Mutating a nanobody against a DUF2202 domain-containing protein

The starting design is a 117-residue nanobody that rests all three CDRs on a largely helical face of its target, a DUF2202 domain-containing protein from Pseudomonadota.

Target sequence: MDQLTDSEIRVLHEALDDEYRAWATYNQVLADFGDVRPFSNIRDAEARHIEALCGLFTRYGLPISENPWPGKVERYPSVRAACEAGVAAEIANGEMYERLLGMTQRPDILIVLQNLCEASQQRHLVAFQRCAQRP

Starting nanobody: QVQLQESGGGLVQAGGSLRLSCAASGSDLYIIQMGWYRQAPGKQRELVAVIASGDTRYADSVKGRFTISRDNAKNTVYLQMDSLRPEDTAVYYCNAKVIASVSGNYWGQGTQVTVSS

In silico complex, binder last:
């Protein structure tokens, strides 16, 4: 019973694509403004999230595609504007994970998705909110 | 740019063992999967083994005989090949998938493994 359903495969691809986009977005901010907090810390965390998801891809024999987002993400006029966009992105990410968690019962997938949701909602969102509220 | 350097290939008798190594180097390495592929003369390159975040997958033809492992601190992947057979004769290529701004898929130059009967 190691075969994923089509729905579970879509869950993994959707999660990976969203994390890929987040990494590329935050990496673009760092390219535009230098090594600024919270973007440097959160981009590195996104890389670790991508690794965790790719462990699931490897376990289930799913091909891992290249990140399509570098060069295709939105750029911002300021760090503050980027942080405001980060708040919105992390809220949407939390809503995505709540939906995805309802689409599989596999404990190994659930643990990874829950950990990523927790990081997004308890650490990344809070960091972007603090950044967005600076004078 | 990521550079992959394989080592450990050579000539070995059937039933013997070899250990391949592949070290990745470059700046800001965000490696998400490493693995080994092989290509015998006249055949297409095929998967041997991959590893990501501690999870592994093997080609059916090598399960139980080959073991992939990774040292994350050194960005180095290993392939322990036991109970080698003449059919394992091939050029073995290291592969790394990374999160990059341009390309995310890198290959080594290959190392020859020859198994004599």

Numbering runs sequentially along each chain and follows no antibody scheme. All structures and outcomes here are computed, with each verdict coming from a prediction model's rating of the interface and none from an experiment.

In CDR1, Y30 lies against target W23 and A47 and hydrogen bonds to R43 and D44, while binder I32 and Q33 cover target residues between I50 and I64. CDR2 follows the target from E51 to G61, with binder V50 on target T58 and binder A52 on target C54. From CDR3, I99 reaches a hydrophobic patch on the target and K97 meets target I64. Each variant is made from the current lead, initially this design, and compared with it.

The first mutation is I99->F, at a CDR3 isoleucine that touches target W23, A47 and I50. The calculation strongly disfavors it. The phenylalanine keeps those partners and adds target Y20, and binder A100 reaches target W23, but binder I32 and A52 lose target I50 and C54, respectively. The larger ring may make room for itself at the expense of the other loops.

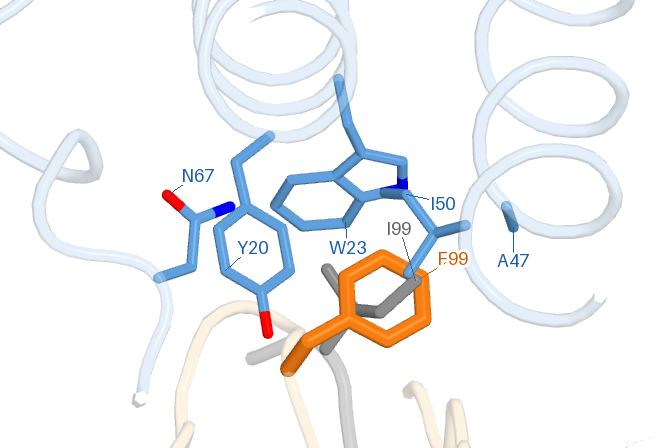
Binder I99->F near target Y20, W23, A47 and I50, with the old side chain gray, the new one orange and target residues blue. Each close-up shows one of several predicted models, with close polar atoms joined by dashes; some don't hold up in repeat predictions, and the text doesn't count them.

I99->T puts a smaller, polar residue on the same patch. This variant is inferior by the score. Threonine holds target W23 and I50 and hydrogen bonds to N67, but gives up A47, while binder I32 picks up target Y20. The new bond probably does not repay the loss of nonpolar surface.

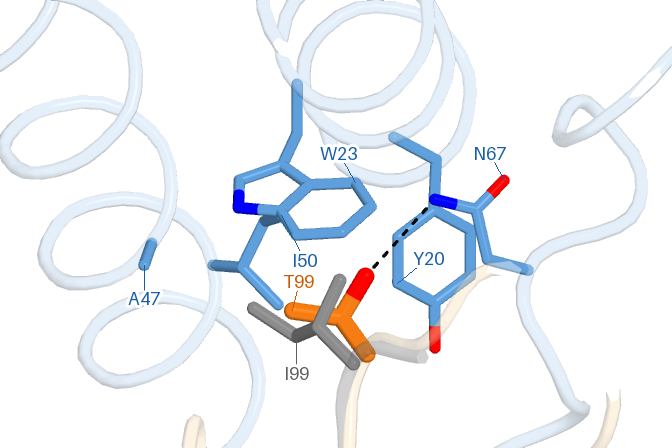
Binder I99->T among target W23, A47, I50 and N67.

I51->K/S103->H/G104->I alters a CDR2 isoleucine with no lasting target contact and two CDR3 residues that only graze target E66. The combination is predicted to be very harmful. The model can no longer place the nanobody reliably, so no new contacts can be read, and no single mutation can be blamed.

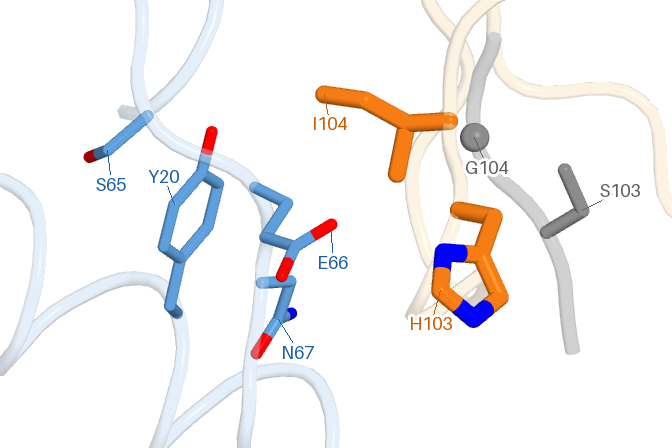
Binder S103->H/G104->I beside target S65, E66 and N67.

In CDR3, S101->K replaces a serine that brushes target W23, N27 and P70. The result is disfavored by the calculation. Lysine makes only glancing contact with target N67 and P70, so it seems to add a long, charged chain without finding a useful partner.

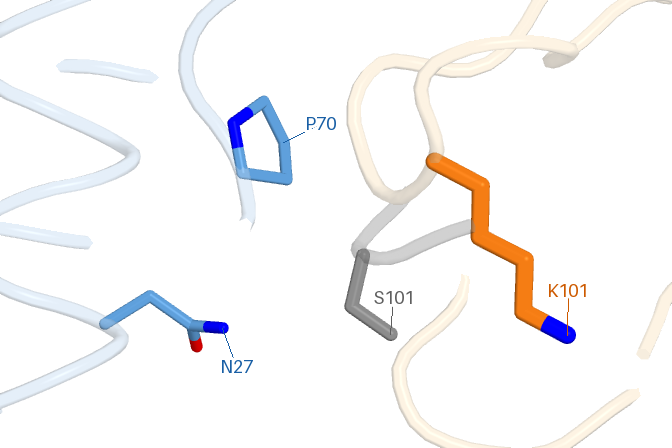
Binder S101->K with target N27 and P70.

Q33->F changes the CDR1 glutamine that hydrogen bonds to target T58 and leans on I64. By the score it is far inferior, and no dependable binding pose emerges. Phenylalanine cannot make that side-chain hydrogen bond, and its bulk may also fit poorly.

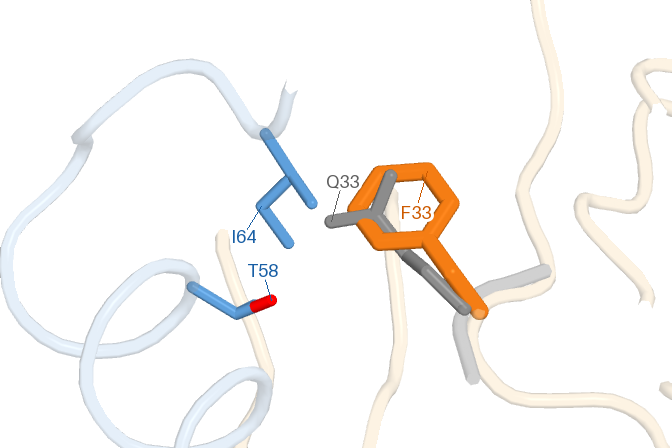
Binder Q33->F next to target T58 and I64.

I32->M/Q33->R/D55->E changes that glutamine along with two other contact residues. Binder I32 sits against target I50, E51 and C54, and D55 in CDR2 rests on target G55 and forms a salt bridge with R59. This set is heavily disfavored, leaving the nanobody's placement uncertain. Both replacements of binder Q33 are consistent with a need for glutamine's size and polarity, although here the other mutations could be responsible.

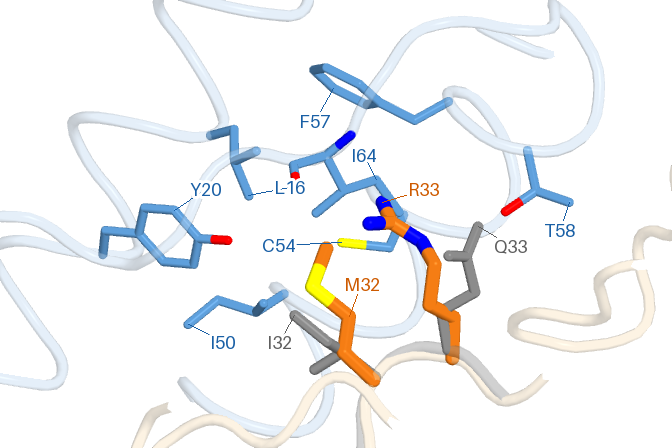
Binder I32->M/Q33->R, overlaid on the current lead's pose, near target I50, C54, T58 and I64.

S101->W returns to the serine at the fringe of target W23, N27 and P70. The mutation is predicted to be harmful. Tryptophan does settle against target N27, Q28 and P70, so the contacts alone do not explain the outcome. Taken with lysine, it suggests that large side chains suit this position poorly.

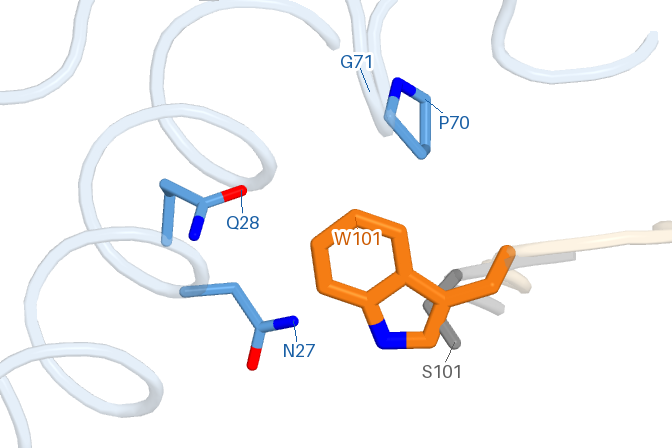
Binder S101->W alongside target N27, Q28 and P70.

L29->I reshapes a CDR1 side chain that has no consistent contact with the target. It is predicted to be harmless but brings no gain, and is not kept. Isoleucine does not engage the target either, which likely explains the indifference.

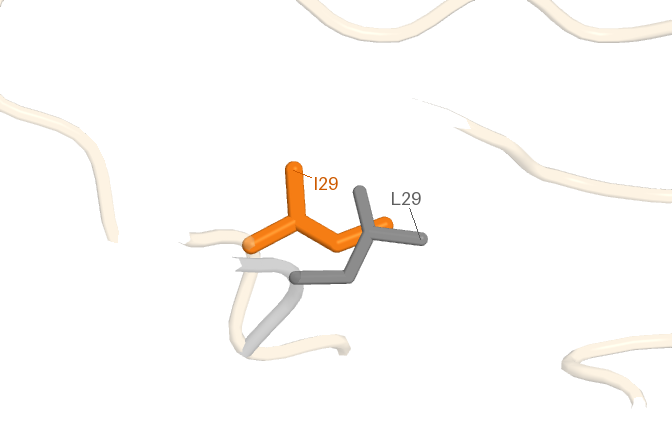
Binder L29->I, with no target residue near enough to draw.

D55->N removes the charge from the CDR2 aspartate that lies on target G55 and pairs with R59. The variant is superior by the score and becomes the current lead. Asparagine retains both partners, with a hydrogen bond to target R59 in place of the salt bridge. Elsewhere, the backbone of binder G104 bonds to target E66, and binder A52 leaves target C54. A neutral amide may be cheaper to bury against this generally acidic target.

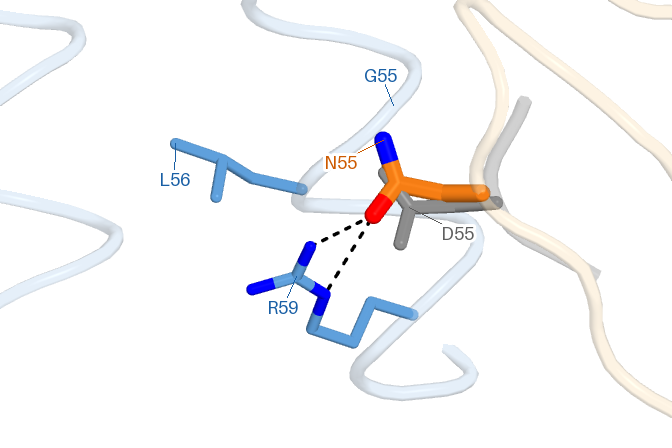
Binder D55->N facing target G55, L56 and R59.

I32->D puts a negative charge in place of the CDR1 isoleucine that rests on target I50, E51 and C54. The calculation strongly disfavors it and yields no trustworthy pose. A carboxylate is probably a poor match for nonpolar target I50 and C54, and may be repelled by target E51.

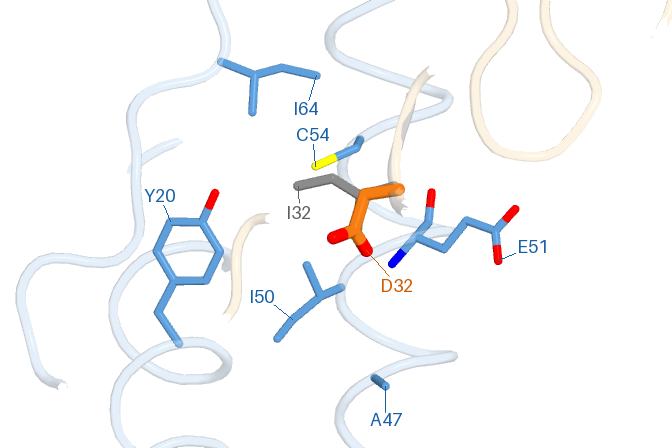
Binder I32->D, overlaid on the current lead's pose, near target I50, E51 and C54.

S103->G strips the side chain from a CDR3 serine that skims target E66. The calculation favors it, so the current lead now carries D55->N/S103->G. Glycine remains only marginally in touch with target E66, and the bond from binder G104 to that residue disappears. The contacts offer no explanation, though glycine might let the loop adopt a more comfortable shape.

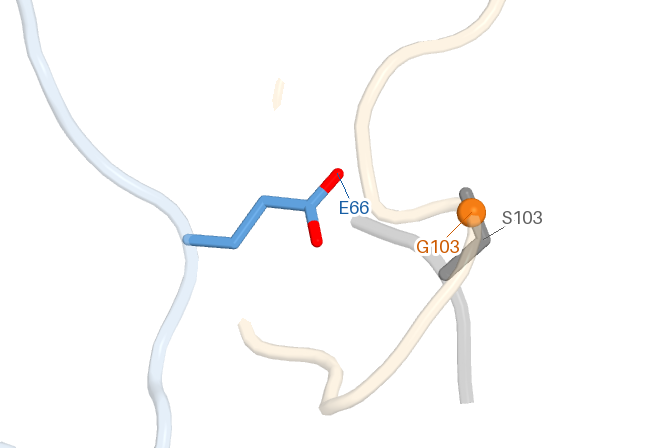
Binder S103->G near target E66.

K97->N shortens the CDR3 lysine that lies against target I64. This is predicted to be very harmful. Asparagine scarcely reaches that isoleucine, and binder R57 loses a contact it has in the current lead with target T58, although binder G104 regains its bond to target E66. Lysine's long hydrocarbon stem probably supplies packing that a short amide cannot.

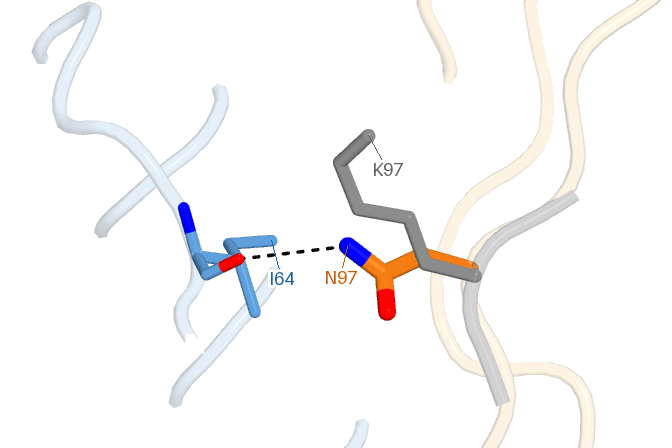
Binder K97->N beside target I64.

In CDR2, T56->L replaces a threonine in faint contact with target T58 and R59. It comes out inferior to the current lead by the score. Leucine merely grazes target T58, and the bond between binder G104 and target E66 appears again. The cost may come from adding a greasy side chain with little to bury it against.

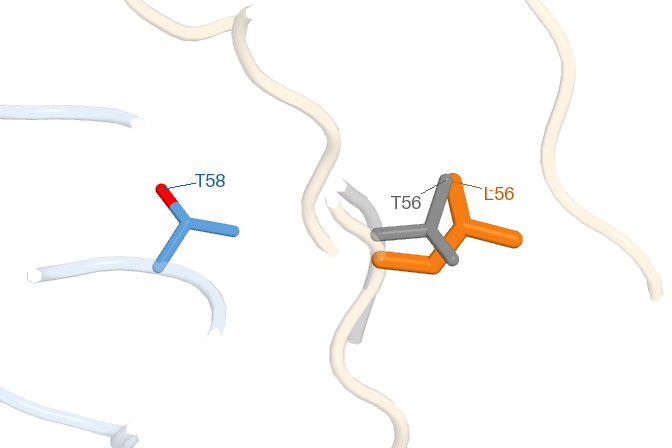
Binder T56->L next to target T58.

R57->N/I99->L/A100->S spans two loops. In CDR2, R57 lies on target T58 and G61 and hydrogen bonds to the backbone of target R59. In CDR3, I99 covers target W23, A47 and I50, while binder A100 brushes target P70. The variant is superior by the score, and all three mutations join the current lead. Asparagine bonds to the backbone of target T58 and R59, leucine adds target Y20 to isoleucine's partners, and serine skims target W23 and P70. Binder Y30 trades target W23, R43 and D44 for packing and a hydrogen bond with E51, and binder A52 reaches target T58. The extra backbone bond and leucine's fit may both help, but no mutation can be credited alone.

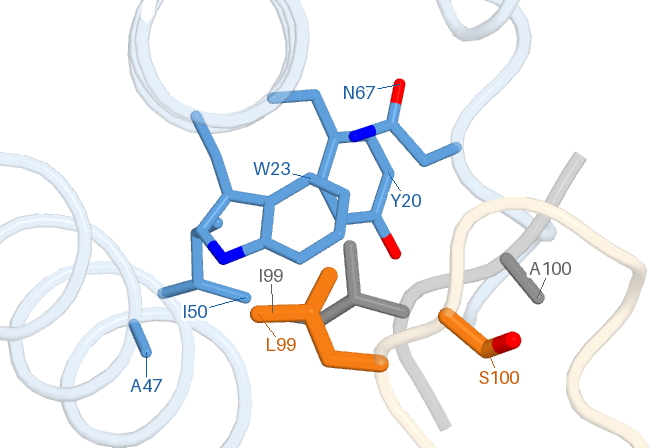
Binder I99->L/A100->S among target Y20, W23, A47 and I50.

S101->A removes the hydroxyl from a serine that now rests against target P70. It is predicted to be harmless, scoring about level with the current lead, and is not kept. Alanine only lightly touches target W23, N27 and P70, suggesting that small size matters more here than the hydroxyl.

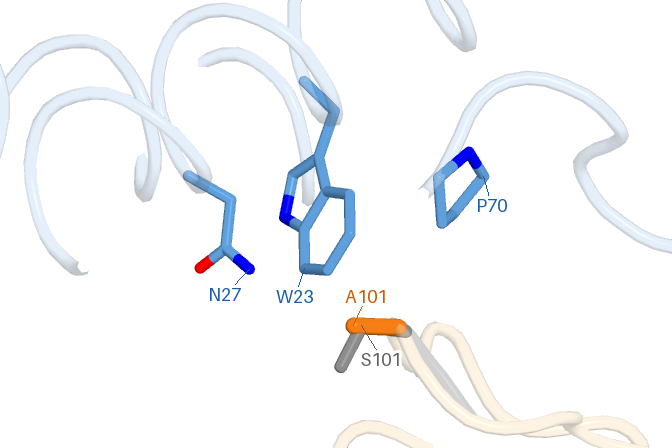
Binder S101->A with target W23, N27 and P70.

The best design overall carries D55->N/R57->N/I99->L/A100->S/S103->G. It is far superior to the start by the score, and its interface is predicted with confidence.

Final nanobody: QVQLQESGGGLVQAGGSLRLSCAASGSDLYIIQMGWYRQAPGKQRELVAVIASGNTNYADSVKGRFTISRDNAKNTVYLQMDSLRPEDTAVYYCNAKVLSSVGGNYWGQGTQVTVSS

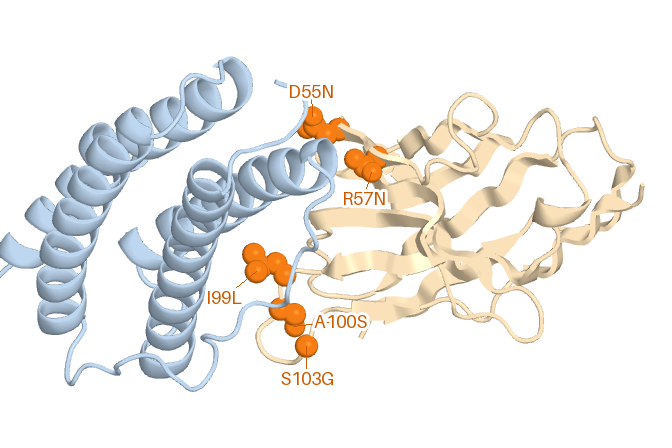
The final complex, with the target pale blue, the binder pale orange and the side chains that differ from the start as orange spheres.

Against this target, the predictions favor medium-sized aliphatic side chains on the hydrophobic patch, with binder L99 on target Y20, W23, A47 and I50 and binder I32 on target I50. They favor keeping binder Q33 to hydrogen bond with target T58, and a long side chain at binder 97 to reach target I64. Around target T58 and R59, they prefer neutral amides at binder 55 and 57, although N57, like L99, is tested only in combination. Small residues do best at binder 101 and 103. The calculations argue against an aromatic ring at binder 33 or 99, a negative charge at 32, a short polar residue at 97 or 99, and added bulk at the peripheral positions 56 and 101.